The target is a DUF4265 domain-containing protein from Mycolicibacterium.

Target sequence: MTRERFDTLGPPPGTRPRGALPMRFEIDTDDEHSWPPANSETLWVLPEPEARTYRVLSIPVLADGIAVNDTVLGEFANDNLMFKGKITSGGHSTIRIFIDHQVEEGILTERIAAIISEVEAAGCTVRRSGWDLIVAVDIPTLDAYEHVYDDCLIPRGEAGELAVESACMTFDT

Starting nanobody, numbered sequentially along the chain: QVQLVESGGGLVQAGGSLRLSCAASGFFIRPPYMAWYRQAPGKEREWVAAIDLFGGEIKYADSVKGRFTISRDNAKNTVYLQMNSLKPEDTAVYYCYVRLTRKYWGQGTQVTVSA

Structure prediction before any mutation:
């Protein structure tokens, strides 16, 4: 199966949010961009009243330590708005679900759909990266965190169907 | 949680062989990127070999091509480094490395190649 490789992971597909700007987050890649398959990720951000300050709107797939609703510092370099640091947490968390792709044709598709449905039912939102391997998740509240873990991540993880990585965790555990 | 446990290091004469192992636990799936790095005394850590799940691509540093072989056992979630025709300049602490979106490092295993 052929996997697409990217130098930059673009922002979520669909309509640009009103007033949003693309902000580029540099991603450290290993071994000449073999993994992750992008050296940067673009997220939609919304300018804040204070200078060079932005609110993150997009769920990060690759960027580490960032969640939806975070306030971040940005600077323009050659017409590109570049991420320059996190200022404050916005109270959300980001996790990444890695899905076992060593399953029969069609089972992977059904499993991904079921996981997404369960994550959304728990009160979270998802972002697909174009890779079946990674589903990025925005967790807006402690309640959503508890539901998504109890109803989806723990049972499926114990069944060997997925692994979870905490990219940005705001809730005490 | 995620743990990387290296083994197989030791003392060996030049021209000899060693096989390093790294058992990765706390992963249910095969990690998309696994690698070996090494660090000689007084030097920066350097990449040695990598295996990329997505393309099945295996890469080696020029200094080890033809002598070292990286492989993985998917059933045990273990990566190996077979080191043949060892030279004194291969002496280093060897580190297992795994990457999802975060980076995971082992504690290292010493390889010493005597003349």
């Amino acid at each position: 199966m052929t996997r697409e490789r990217f130098d930059t992971l673009g922002p979520p597909p669909g309509t640009r949010p009103r007033g949003a700007l693309p902000m580029r987050f540099e991603i450290d890649t290993d071994d000449e961009h073999s993994w992750p398959p992008a050296n940067s990720e673009t997220l939609w951000v919304l300018p804040e009243p204070e200078a060079r300050t932005y609110r993150v709107l997009s769920i990060p797939v690759l960027a580490d330590g960032i969640a939806v609703n975070d306030t971040v510092l940005g600077e323009f370099a050659n017409d590109n708005l570049m991420f320059k640091g996190k200022i404050t947490s916005g109270g959300h968390s980001t996790i990444r679900i890695f899905i076992d792709h060593q399953v029969e044709e069609g089972i992977l598709t059904e499993r991904i759909a079921a996981i997404i449905s369960e994550v959304e039912a728990a009160g979270c939102t998802v972002r697909r990266s174009g890779w079946d391997l990674i589903v990025a998740v925005d967790i807006p509240t402690l309640d959503a965190y508890e539901h998504v873990y109890d109803d989806c991540l723990i049972p499926r993880g114990e069944a060997g169907e997925l692994a979870v990585e905490s990219a940005c965790m705001t809730f005490d555990t | 949680q995620v743990q990387l446990v290296e083994s197989g290091g030791g003392l060996v004469q030049a021209g000899g062989s060693l096989r390093l192992s790294c058992a990765a636990s706390g992963f249910f799936i095969r990690p998309p990127y696994m690698a070996w790095y090494r660090q000689a005394p007084g030097k920066e850590r350097e990449w040695v070999a990598a295996i990329d799940l997505f393309g099945g691509e295996i890469k080696y540093a020029d200094s080890v091509k033809g002598r070292f072989t990286i492989s993985r056992d998917n059933a045990k979630n273990t990566v190996y480094l077979q080191m043949n025709s060892l030279k004194p300049e291969d002496t280093a602490v060897y580190y297992c490395y795994v990457r999802l979106t975060r980076k995971y490092w082992g504690q290292g295993t010493q390889v010493t190649v005597s003349a």

All structures and binding outcomes here are computed rather than measured.

The first trial makes F54N in CDR2 and T101I in CDR3, and as a result affinity is predicted to rise. N54 trades the phenylalanine's contacts with target R3, W35 and L133 for a hydrogen bond to target Q102. I101 gives up the threonine's side-chain hydrogen bonds to target R96 and E165, but keeps the backbone bond to E165 and nestles among target P36, L62, R96, F98 and I134. That largely greasy pocket plausibly suits isoleucine, though either mutation could be responsible. Both enter the running best.

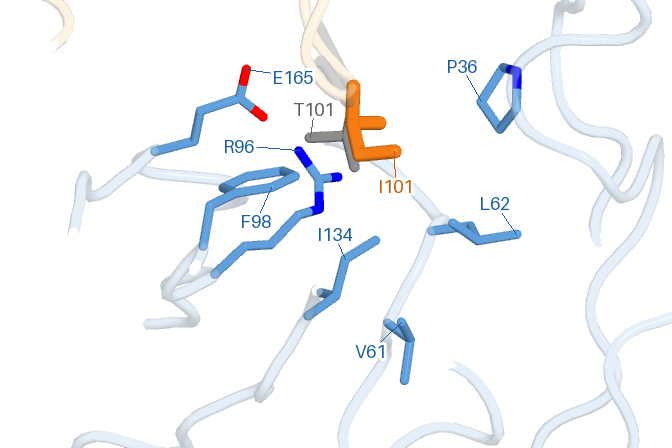
T101I beside target L62, R96, F98 and E165, with the old side chain gray, the new one orange and target residues blue. The close-ups each come from a single predicted structure, whose polar contacts are dashed; the description keeps to bonds found in a majority of the models.

Next come E57Y in CDR2 and L100V in CDR3, which on this prediction would weaken binding. Position 57 swaps target H33 for R3, and V100 keeps the leucine's contacts with target W35, F98 and E165. Binder P32 loses touch with target L133, but little else explains the decline. Neither is kept.

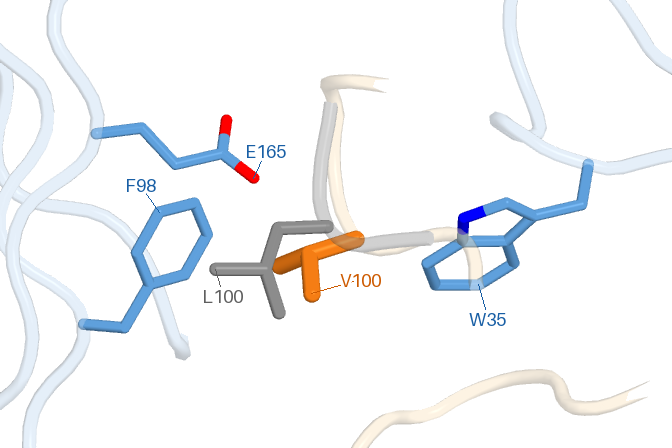
L100V with target W35, F98 and E165.

Following P32L in CDR1 and I58T in CDR2, the complex shows essentially unchanged binding in the model. L32 adds target F98 to the proline's partners, W35 and L133, while position 58 loses only a glancing contact with target H33. The running best stands.

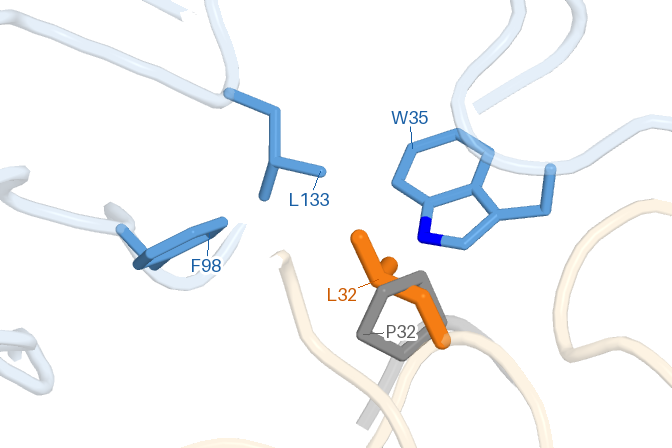
P32L with target W35, F98 and L133.

Pairing P32L with I101T gives a prediction of probably looser binding than the running best. The binder cannot be placed reliably, so there are no new contacts to read. Since L32 was just tolerated, suspicion falls on removing isoleucine from its pocket. The pair is dropped.

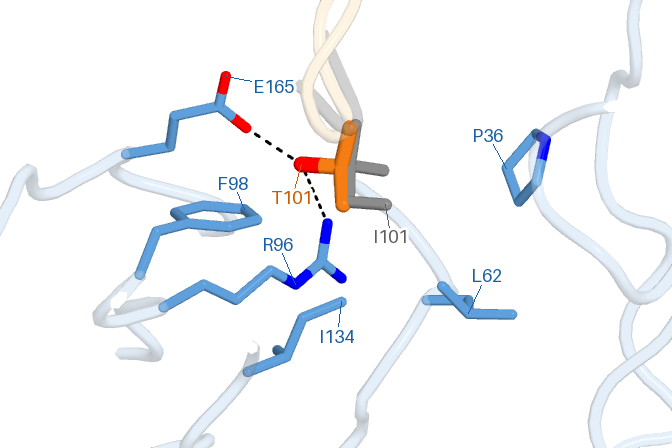
I101T with target P36, L62, R96, F98 and I134.

With R30T in CDR1 and L100V, computed affinity falls. T30 hydrogen-bonds to target Q102 but cannot replace the arginine's salt bridge to target D100. The shorter V100 still reaches target F98, though no longer E165. Either loss could matter, and neither mutation stays.

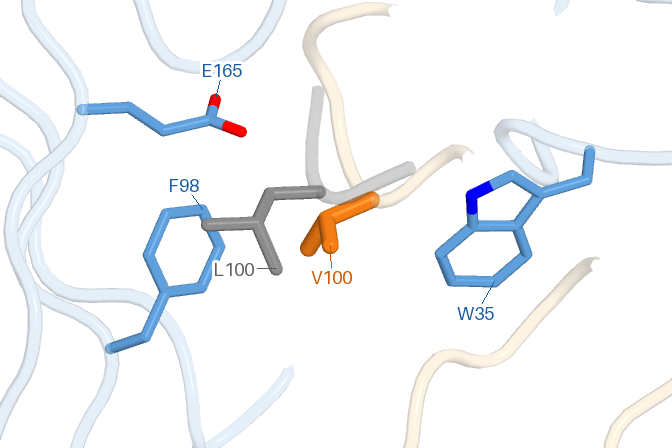
L100V near target W35, F98 and E165.

I29F in CDR1 together with I101V would, on this prediction, make binding about the same. F29 abandons target F98, D100, L162 and A163, and V101 retains only L62, R96 and the backbone bond to E165. Binder R102 gains contact with target D64, but it is unclear why the losses cost so little. Both isoleucines remain.

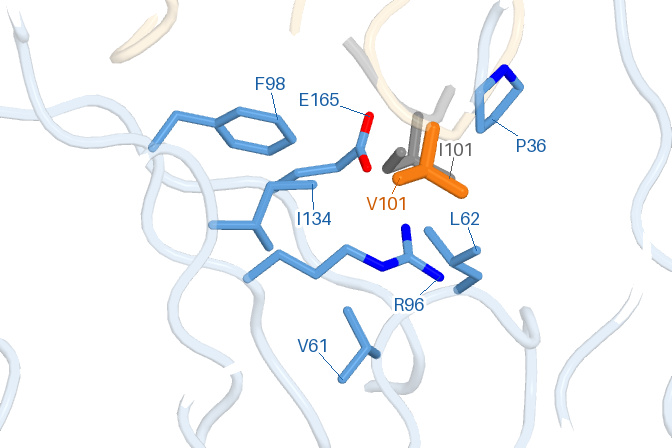
I101V with target L62, R96, F98 and E165.

Following N54Y and G55Y in CDR2, the modelled complex shows improved binding. Y54 lies against target R3, W35, H101, W131 and L133, hydrogen-bonding to D132 and, through its backbone, to R3. Where glycine made no lasting contact, Y55 covers target R3, E4, R5, W35 and P37 and hydrogen-bonds to W131 and the E4 backbone. Tyrosine seems suited to this mixed surface, offering a ring for tryptophan and arginine and a hydroxyl for polar partners. Both join the running best.

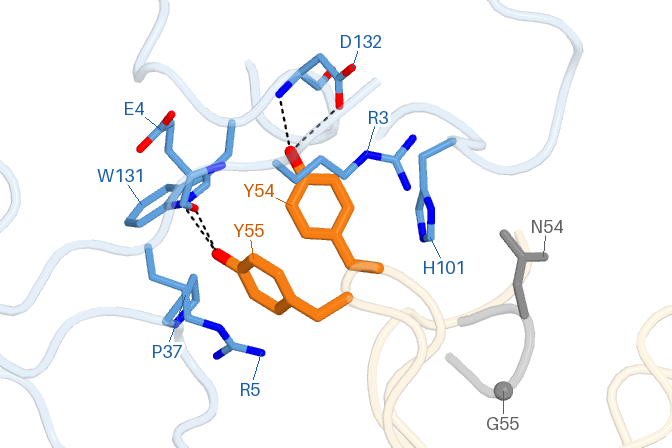
N54Y and G55Y with target R3, R5, W131 and D132, the old binder laid onto the new pose.

The trial of Y55E with R102L in CDR3 comes out as probably looser in the model. E55 forms salt bridges with target R3 and R5 but forfeits W35, P37 and W131, suggesting that charge pairing is a poor exchange for the ring. L102 keeps the backbone bond to target E165 but loses the arginine's bond to the target S166 backbone. Both are discarded.

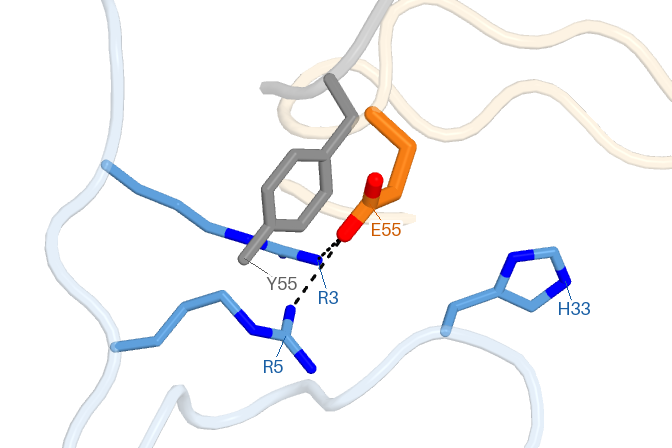
Y55E with target R3, R5 and H33, the old binder laid onto the new pose.

As a result of P31N in CDR1 and I101T, predicted affinity drops. N31 merely grazes target D100. T101 recovers its hydrogen bonds to target R96 and E165 but lets go of P36. Together with the earlier threonine variants, this suggests the pocket values nonpolar bulk above those bonds. The running best is unchanged.

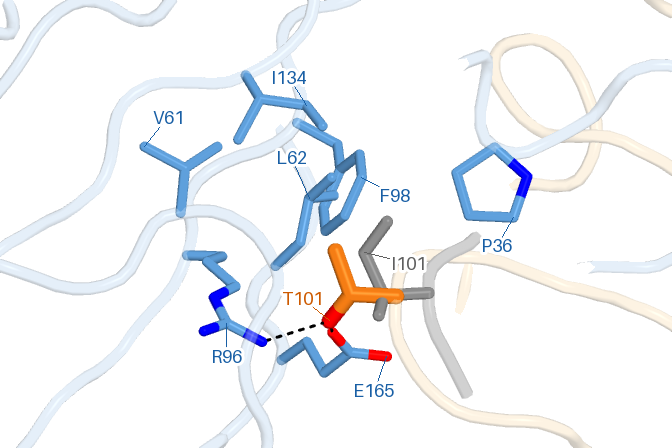
I101T with target P36, R96, F98 and E165.

L53G and Y54F, both in CDR2, are predicted to make binding weaker. G53 loses the backbone bond that leucine made to target Q102. F54 holds only target L133, and neighbouring binder Y55 slips off target E4 and R5. The missing hydroxyl may matter, but glycine could also loosen the loop. Neither is adopted.

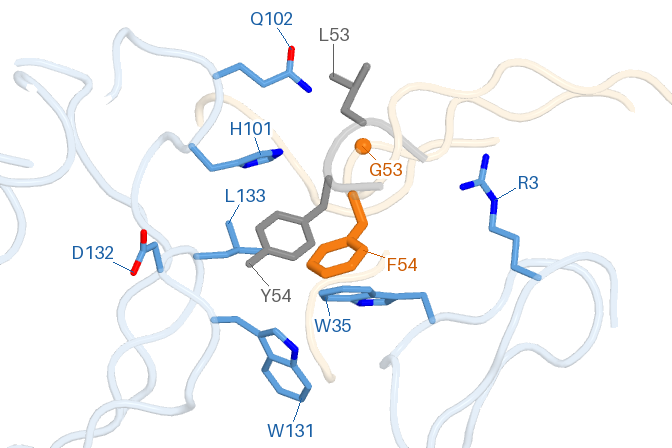
Y54F and L53G with target R3, W35, Q102, D132 and L133.

Following Y55D and Y104F, computed binding is severely impaired, and no dependable pose emerges. Aspartate removes the ring that spanned target R3 to P37, and phenylalanine in CDR3 lacks the hydroxyl that presumably bonded to target E165. Their shares cannot be separated, and both tyrosines stay.

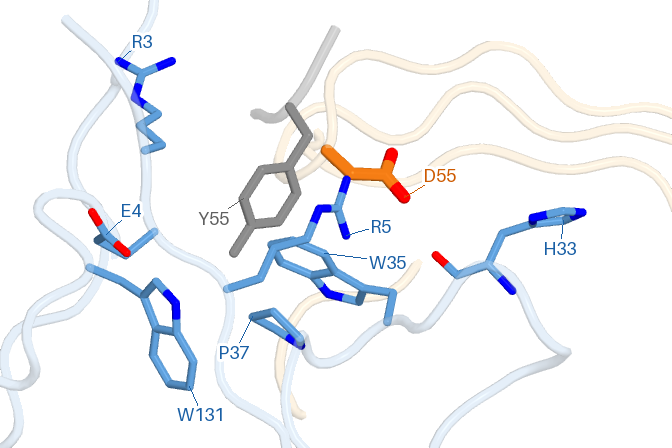
Y55D with target R3, R5, W35 and W131, the variant laid onto the earlier design's pose.

Y54T with L100I is predicted to be probably much looser than the running best. I100 reproduces the leucine's contacts, whereas T54 only brushes target W35 and L133, and binder Y55 loses target E4. The shrunken side chain at 54 is the likelier cause. The pair is set aside.

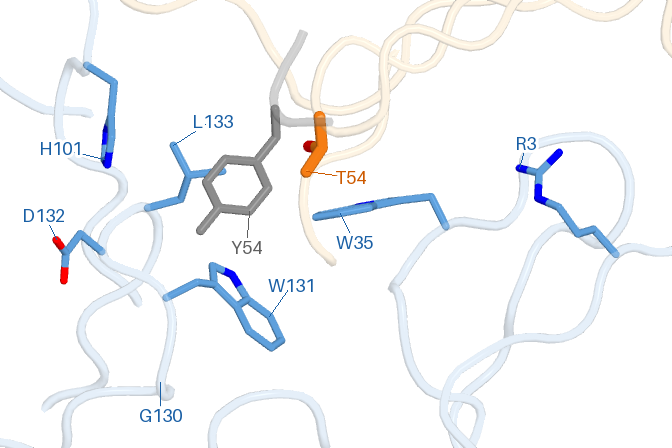
Y54T with target R3, W35, W131, D132 and L133.

As a result of R99Y and L100V in CDR3, much predicted affinity is lost, and the binder's placement becomes uncertain. R99 had formed a salt bridge with target D30, bonded to the backbones of target D28 and W35, and leaned on W35 and P36. Tyrosine cannot supply that charge, although V100 has also featured in weaker designs. Neither is retained.

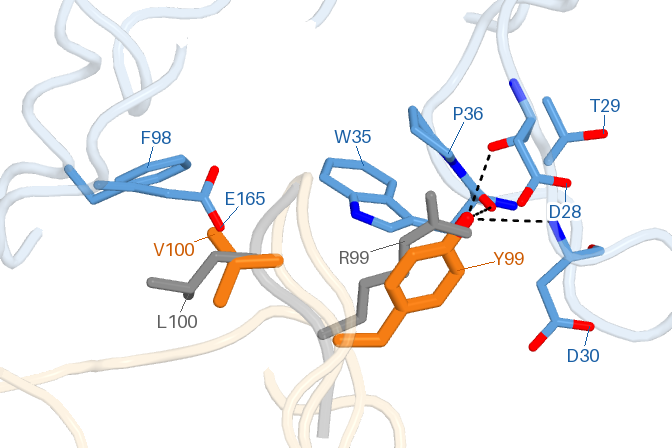
R99Y and L100V with target D28, D30, W35 and F98.

On this prediction, P32N with K59Q in CDR2 would weaken binding. N32 leaves target W35 and L133 and only skims F98, while Q59 loses target H33. The pose shifts, pulling binder I29 off target F98, D100 and L162. As leucine was tolerated, position 32 may need a nonpolar residue. The running best holds.

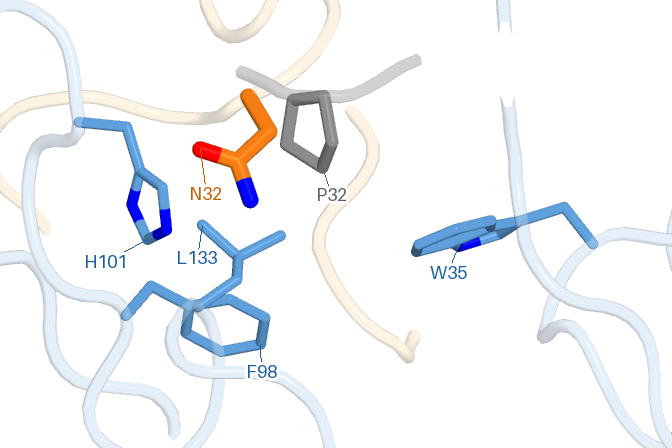
P32N with target W35, F98, H101 and L133.

Following F28L in CDR1 and L53I, the model shows impaired binding. Position 28 touches the target only lightly either way, and I53 keeps the backbone bond to target Q102. However, binder Y54 loses its hydrogen bonds to target R3 and D132, perhaps because a β-branched neighbour disturbs the loop. Both are dropped.

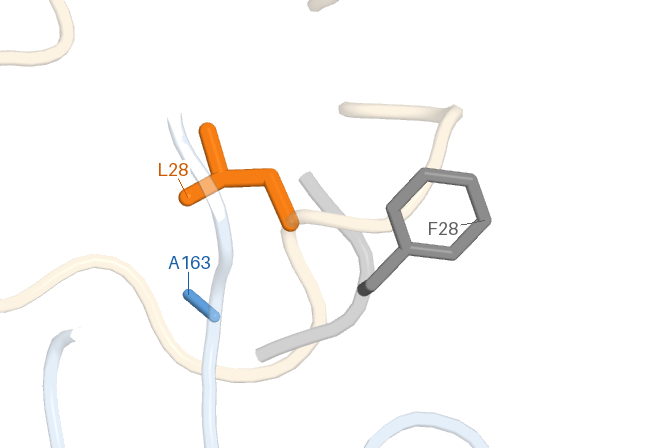
F28L with target A163, the old binder laid onto the new pose.

Y54Q combined with I101D is computed as probably far looser, with no trustworthy pose. Glutamine removes the ring beside target W35 and W131, and aspartate would put a charge among target L62 and F98, close to acidic E165. Either could be costly, and neither is kept.

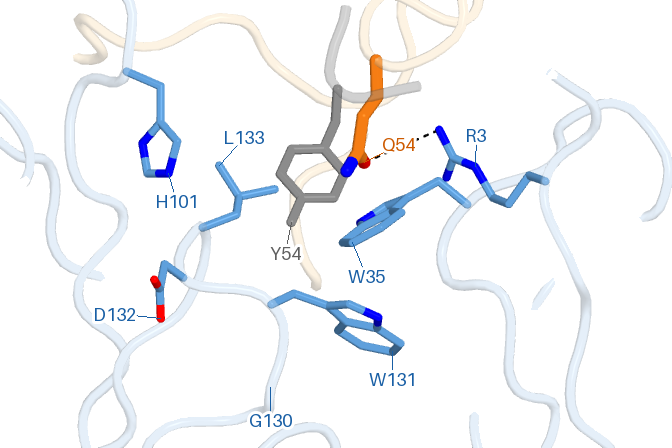
Y54Q with target R3, W35, W131 and L133.

As a result of F27K and M34E in CDR1, predicted affinity rises greatly. The phenylalanine only grazed target A163, whereas K27 rests on target A159 and G160. Binder F28 settles onto target A163, and binder R30 adds packing and a backbone bond to target D100. Like the methionine, E34 makes no persistent target contact. Lysine may suit the acidic surroundings of target E158 and E161, but no salt bridge appears, and these modest changes do not fully explain the gain. Both are carried forward.

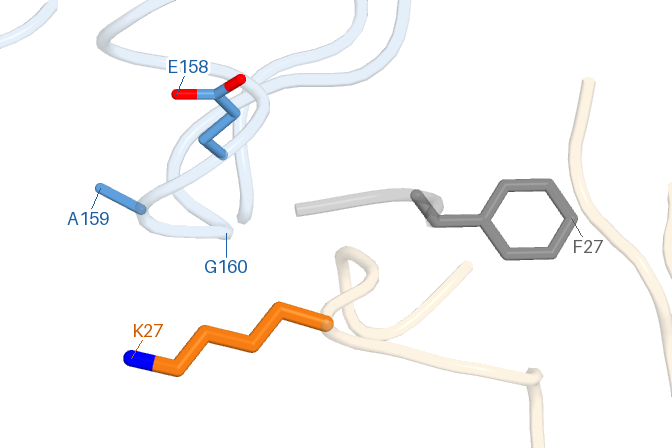
F27K with target E158, A159 and G160, the old binder laid onto the new pose.

That design is the best overall, carrying F27K, M34E, F54Y, G55Y and T101I. It is predicted to bind far better than the start, with a confidently modelled interface.

Final sequence: QVQLVESGGGLVQAGGSLRLSCAASGKFIRPPYEAWYRQAPGKEREWVAAIDLYYGEIKYADSVKGRFTISRDNAKNTVYLQMNSLKPEDTAVYYCYVRLIRKYWGQGTQVTVSA

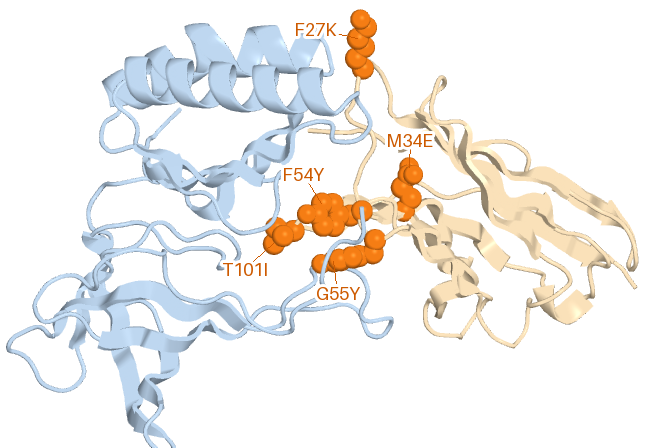
The final complex, target pale blue and binder pale orange, with side chains that differ from the start as orange spheres.

For this target, the predictions favor tyrosines at binder positions 54 and 55, covering target R3, R5, W35, W131 and L133. Their packing persists in the final model, while their side-chain hydrogen bonds do not. In CDR3 they favor leucine at 100 and a nonpolar residue, preferably isoleucine, at 101, against target F98, L62 and R96. Around that core, binder R99 and K103 pair with target D28 and D30, binder R102 with target D64, and binder Y104 with target E165.

In CDR1 they favor K27 and E34 as a pair, arginine at 30 for target D100, and proline or leucine at 32. They disfavor small or acidic replacements for the CDR2 tyrosines, polar residues at 32 or 101, and losing R99, though all of this comes from paired mutations.